Client: The target is tumor necrosis factor receptor superfamily member 5.

Target sequence: MVLLPLRCVFWGSLLTAVHPERTACREKQYLINSQCCNLCPPGEKLVNDCTKITETECTRCKEGEFLGTWNTERHCHQHKYCDPNLGLRVQREGTSETDTICTCDEGLHCTNYACESCTLHSLCLPGLGVRQIGRCLMTEPPRRPRILGF

Starting minibinder: GLIEQVEALIEFLYEQVRPEMNEVRARGKRMKESGNYSEEEQAIIRELMRQVRAMEREIRILKAWLAAQ

Here is the predicted structure of the unmutated complex.
């Protein structure tokens, strides 16, 4: 009976020291089916997980699509559309690895930090409270335009 | 099961987003190149983008549900 306790302790210590309770994968890997697979690099989506004898299978995003990170995504994201109806134009074309960056046409200003739309008015209105501080932190606002006149 | 059905719906939504975004981009390109910014054409693009944003919202919700399983 002494051998059973010793065997249990030995196995327990060996498992703890050699194989953690849950398998931890290296950076740029993910755990699936009790093994670590490499993530897909930016610009590529996951087609097949790795197996014991095959590596992770990744494929390039189609034109108009991207993935910006090391990932396990099975679908690429559509690039942001710089809608001219919202006053936007393309500042930088996206790649398979980076999203498109939009900016406003000349004479317009972004409505938020992500520049999802544009307005004729400065968002930094003196004397009536500044609600969009991110645009105003760097400079004093111009003379307040008449909000009711726009 | 239910998990597999949600995964299939996500796949279906992605496959619907792609052609609609291709059409949005094609219409936007033609409008810019021609210089013809008719209200009718702009309204079509706005509706297509509304549909795309709605589908992308559905995908996010379904993915969040999967992550909780």

Consultant: Every structure and effect described here rests on a computer model's assessment of the interface, not on measurement.

Client: What does E11S+R25Q do to the binder?

Consultant: It is predicted to impair binding severely. In the binder's first helix, Glu11 hydrogen-bonds to target His75, while Arg25 lies against target Gly64 and hydrogen-bonds to target Gln78. The shorter replacements may not reach those partners, but the variant cannot be placed reliably on the target, and neither mutation can be blamed alone.

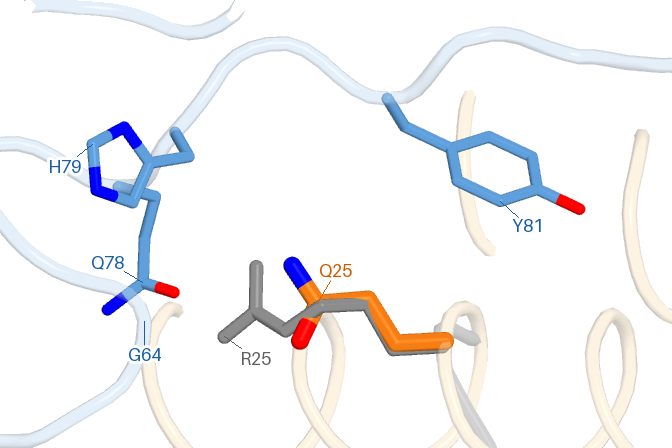
R25Q is overlaid on the starting pose, with the old side chain gray, the new one orange, and target Gly64, Gln78, His79 and Tyr81 blue. These views use one predicted model apiece and draw its polar contacts as dashes; only those that persist from model to model count as bonds in the text.

Client: And E11K by itself?

Consultant: That variant is expected to be a much weaker binder, with no dependable docking. Glutamate can accept a hydrogen bond from target His75, whereas charged lysine can only donate, which may explain the loss.

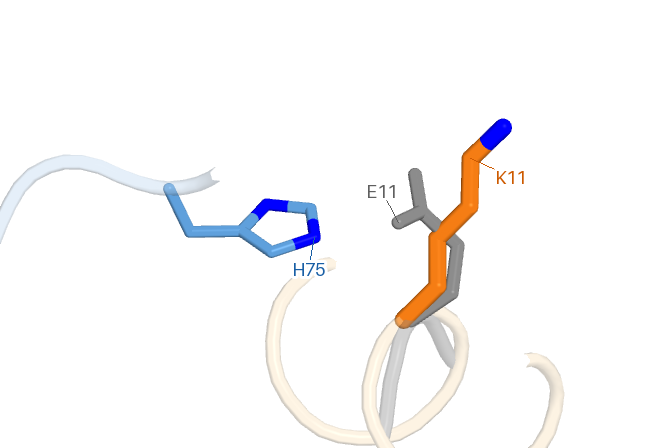
E11K is superimposed on the starting pose beside target His75.

Client: How does R25Y fare?

Consultant: It is computed to be strongly unfavorable, and its placement is uncertain. A rigid aromatic ring probably cannot reproduce the flexible reach of arginine toward target Gln78.

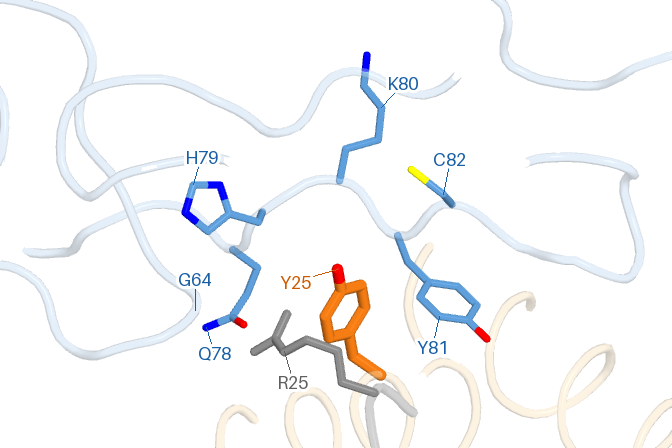
R25Y is overlaid on the starting pose near target Gly64, Gln78, His79 and Tyr81.

Client: What about G28V+M49L?

Consultant: The pair is predicted to bind far more weakly. Binder Gly28 only grazes target Tyr81, while Met49, in the binder's second helix, rests against that ring. Valine could crowd the site, or branched leucine could fit less well than methionine. No trustworthy complex emerges to distinguish these possibilities.

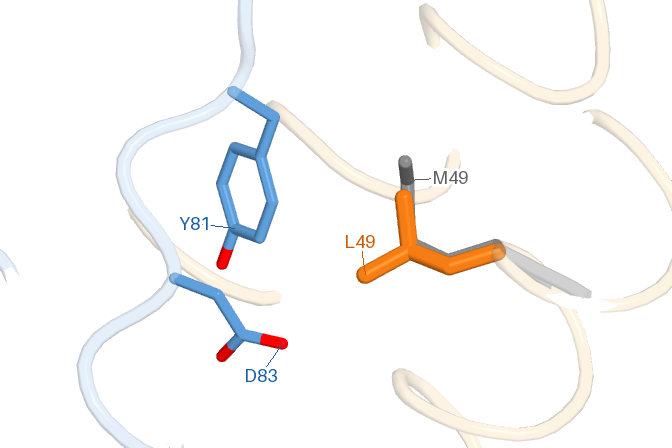
M49L is shown on the starting pose with target Tyr81 and Asp83.

Client: What happens with Y14Q+V17S?

Consultant: These mutations are predicted to impair binding greatly. Binder Tyr14 sits against target His75, and binder Val17 against target Gln78. Smaller, more polar side chains plausibly give up that packing, although the new arrangement is unresolved and their separate effects are unknown.

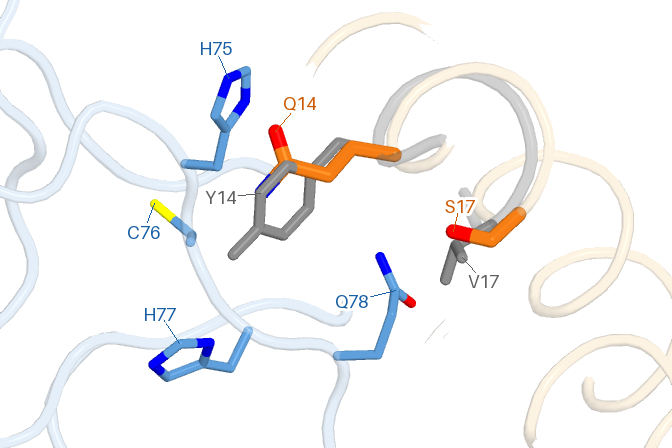
Y14Q+V17S is overlaid on the starting pose alongside target His75, Cys76, His77 and Gln78.

Client: And I45V?

Consultant: It is predicted to improve binding and becomes the baseline, the design that variants are built on and compared with. In the binder's second helix, Val45 leans on target Tyr81 just as isoleucine does. Both are branched hydrocarbons suited to an aromatic surface, so the contacts do not explain the gain.

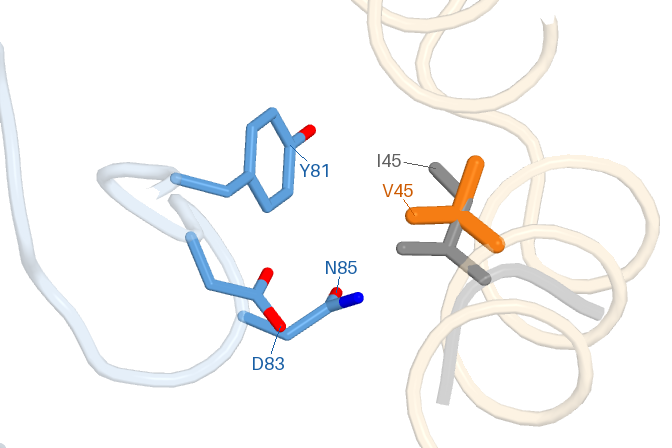
I45V appears with target Tyr81, Asp83 and Asn85.

Client: From there, what does V45D do?

Consultant: A much weaker binder is expected, with no reliable pose. Aspartate puts a charge where valine offers target Tyr81 a nonpolar surface, and stripping water from that charge is probably costly.

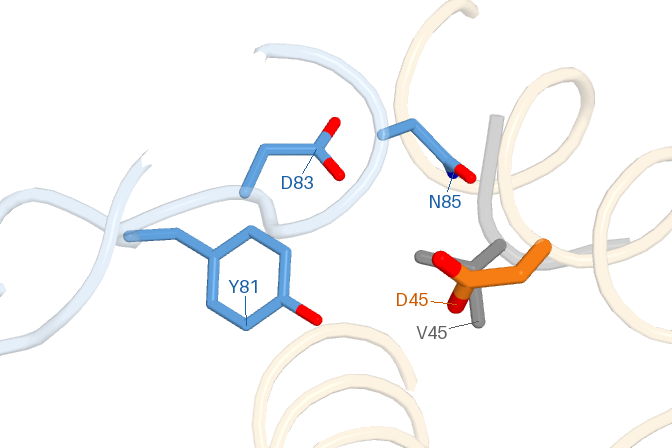
V45D is superimposed on the baseline pose near target Tyr81, Asp83 and Asn85.

Client: How about R25S+V45M?

Consultant: This combination is computed to be highly unfavorable, and the binder docks differently. Its Ser25 hydrogen-bonds to target Asp83 and Asn85, replacing arginine's bond to target Gln78. Its Met45 only brushes target Leu86, whereas valine packs against target Tyr81. The new bonds apparently do not compensate for leaving the original arrangement.

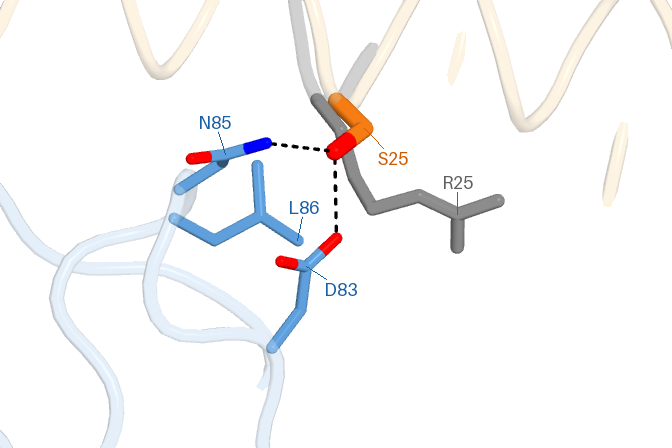
R25S is shown with target Asp83, Asn85 and Leu86, with the old binder superimposed on the new pose.

Client: What does R25Q do alone?

Consultant: It is predicted to bind more weakly. Binder Gln25 trades the bond to target Gln78 for hydrogen bonds to the backbone of target His79 and Lys80, and it also meets target Tyr81. The amide finds partners, but they seem to be worth less than arginine's interaction.

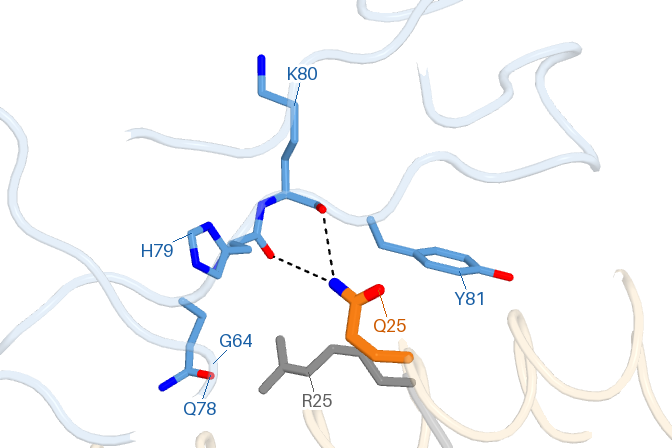
R25Q appears among target Gly64, Gln78, His79, Lys80 and Tyr81.

Client: And R25T+V45M?

Consultant: Together they are predicted to impair binding sharply, leaving the docking uncertain. Threonine is probably too short to reach target Gln78, and methionine may fit target Tyr81 less neatly than compact valine. Either or both could be responsible.

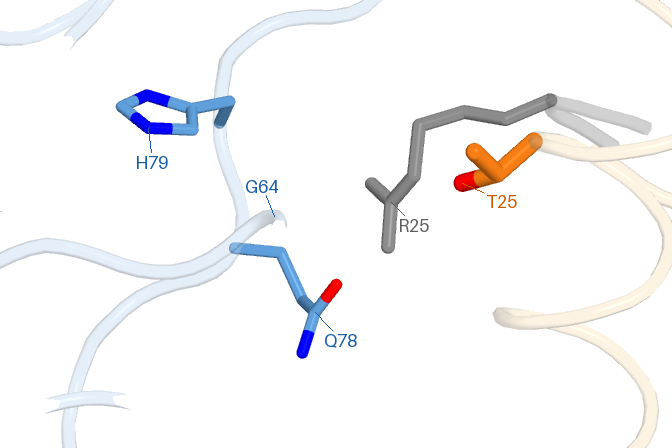
R25T is overlaid on the baseline pose by target Gly64, Gln78 and His79.

Client: What is the effect of R18M?

Consultant: The variant is expected to be a far weaker binder and has no credible placement. Binder Arg18 forms a salt bridge with target Glu65 and lies along target Lys62, close to the positive charges of that lysine and target Lys45. Methionine would relieve the repulsion but forfeit the salt bridge, which suggests that the attraction matters more.

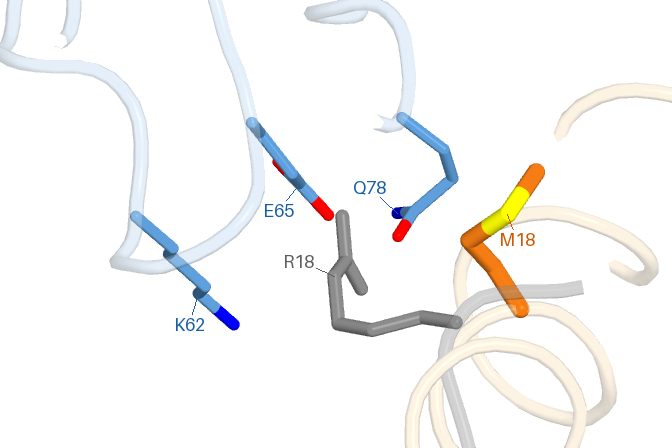
R18M is shown on the baseline pose with target Lys62, Glu65 and Gln78.

Client: What about E11D?

Consultant: This one is predicted to bind more tightly, so the baseline now carries E11D+I45V. Binder Asp11 keeps the hydrogen bond to target His75 and also nestles against it. The shorter side chain may hold the same carboxylate more snugly. Taken with E11K, this points to a preference for an acid here.

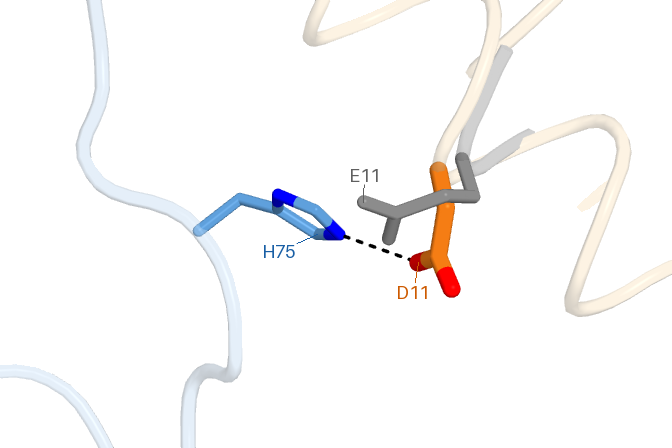
E11D appears beside target His75.

Client: How does M21N compare?

Consultant: It is computed to be very unfavorable, and no convincing complex results. Binder Met21 lies against target Gln78, and shorter, polar asparagine probably cannot cover the same surface. Even a polar target residue can offer useful packing along its side chain.

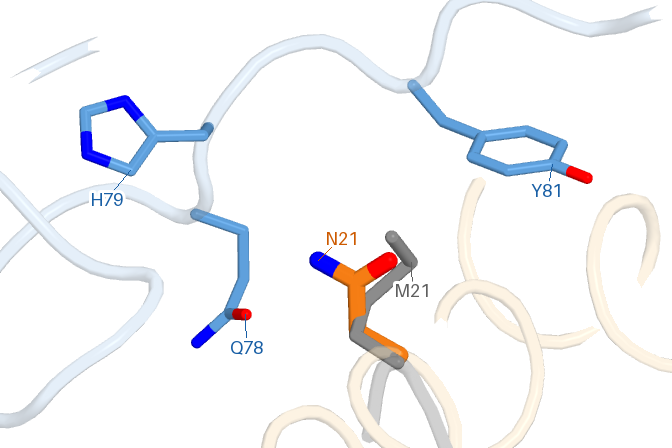
M21N is superimposed on the baseline pose near target Gln78, His79 and Tyr81.

Client: And R25E+K63R?

Consultant: That variant is predicted to bind much more weakly, with its pose undetermined. Glutamate shortens the side chain that bonds to target Gln78 and reverses its charge. Binder Lys63 forms a salt bridge with target Glu73, which arginine could in principle keep. Chemistry makes R25E the likelier cause, but the pair does not isolate it.

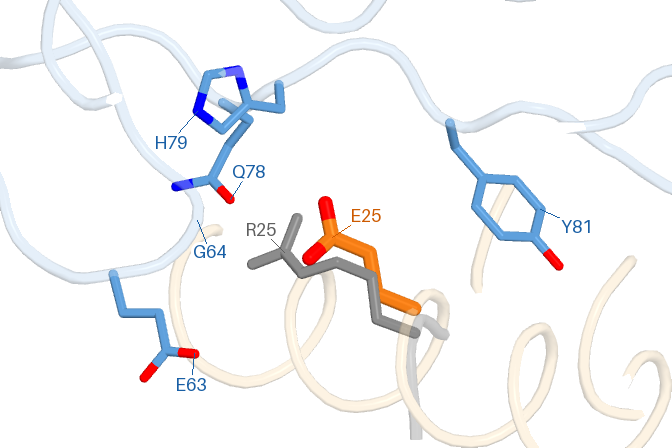
R25E is overlaid on the baseline pose with target Glu63, Gly64, Gln78, His79 and Tyr81.

Client: What comes of V45I+M55K?

Consultant: The pair is computed to be favorable and is carried into the baseline. Binder position 45 returns to isoleucine, still against target Tyr81, while position 55 in the same helix has no persistent target contact as either methionine or lysine. The contacts leave the gain unexplained. Given the I45V result, an indirect benefit from lysine is conceivable, but the background now includes binder Asp11, and neither mutation earns sole credit.

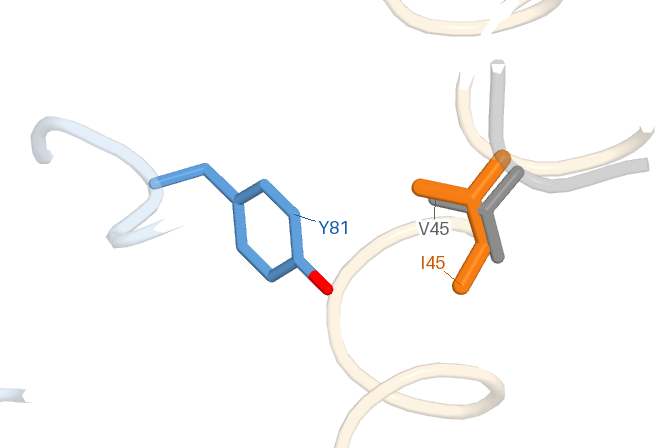
V45I appears next to target Tyr81.

Client: What does Y14W do?

Consultant: It is predicted to impair binding. Binder Trp14 retains tyrosine's contact with target His75 and extends to target His77, while binder Arg25 gains a hydrogen bond to the backbone of target His79. These additions do not account for the decline, though the larger ring may fit less comfortably.

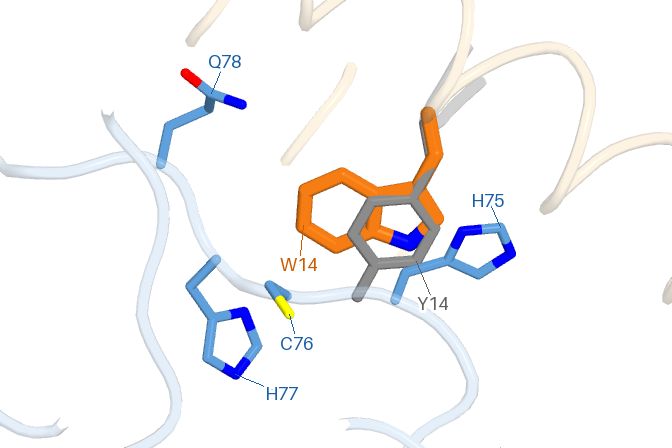
Y14W is shown with target His75, Cys76, His77 and Gln78.

Client: And R25Y on this baseline?

Consultant: It is again expected to be a much weaker binder. Binder Tyr25 hydrogen-bonds to the backbone of target His79 and Lys80 and presses against target His79 and Tyr81. However, the bond to target Gln78 disappears, and binder Arg18 no longer rests on target Lys62. As with glutamine, contacts farther along the target loop seem a poor substitute.

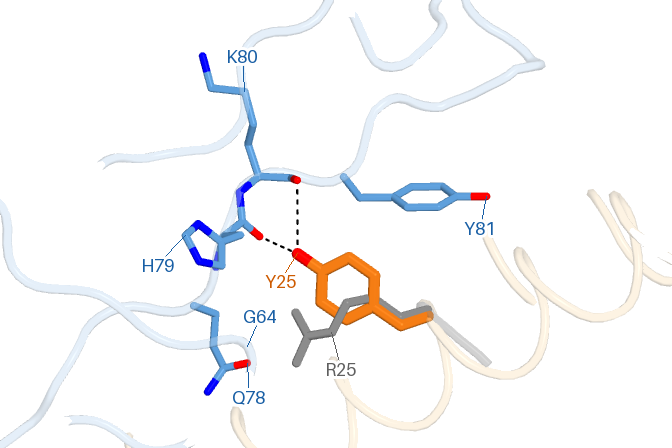
R25Y appears among target Gly64, Gln78, His79, Lys80 and Tyr81.

Client: Which design ranks highest overall?

Consultant: The one carrying E11D+M55K relative to the start, with Ile45 restored. It is predicted to bind far more tightly than the starting design, and its interface is modelled with confidence.

Final sequence: GLIEQVEALIDFLYEQVRPEMNEVRARGKRMKESGNYSEEEQAIIRELMRQVRAKEREIRILKAWLAAQ

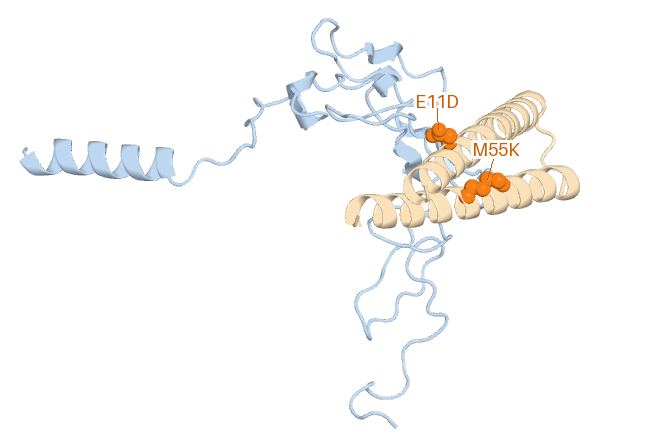
The whole final complex shows the target in pale blue and the binder in pale orange, with the side chains changed by E11D+M55K as orange spheres.

Client: What does this target want from a binder?

Consultant: The predictions favor two helices laid across a site made mostly of loops. On the first, they favor an acid at position 11, preferably aspartate, and Tyr14, both against target His75. Binder Arg18 supplies a positive charge for target Glu65. Around target Gln78, the binder offers nonpolar Val17 and Met21 and the long hydrogen-bond donor Arg25.

Target Tyr81 is met by the binder's hydrophobic Val24, Met49 and isoleucine or valine at 45. Binder Tyr37, Gln42 and Lys63 contact target Pro84, Asn85 and Glu73 respectively, though no variant tests them individually.

The predictions argue against a positive charge at binder position 11, tryptophan at 14, losing the charge at 18, a short polar residue at 21 and an acid at 45. Every variant that replaces Arg25 is predicted to bind more weakly, even when it makes new contacts.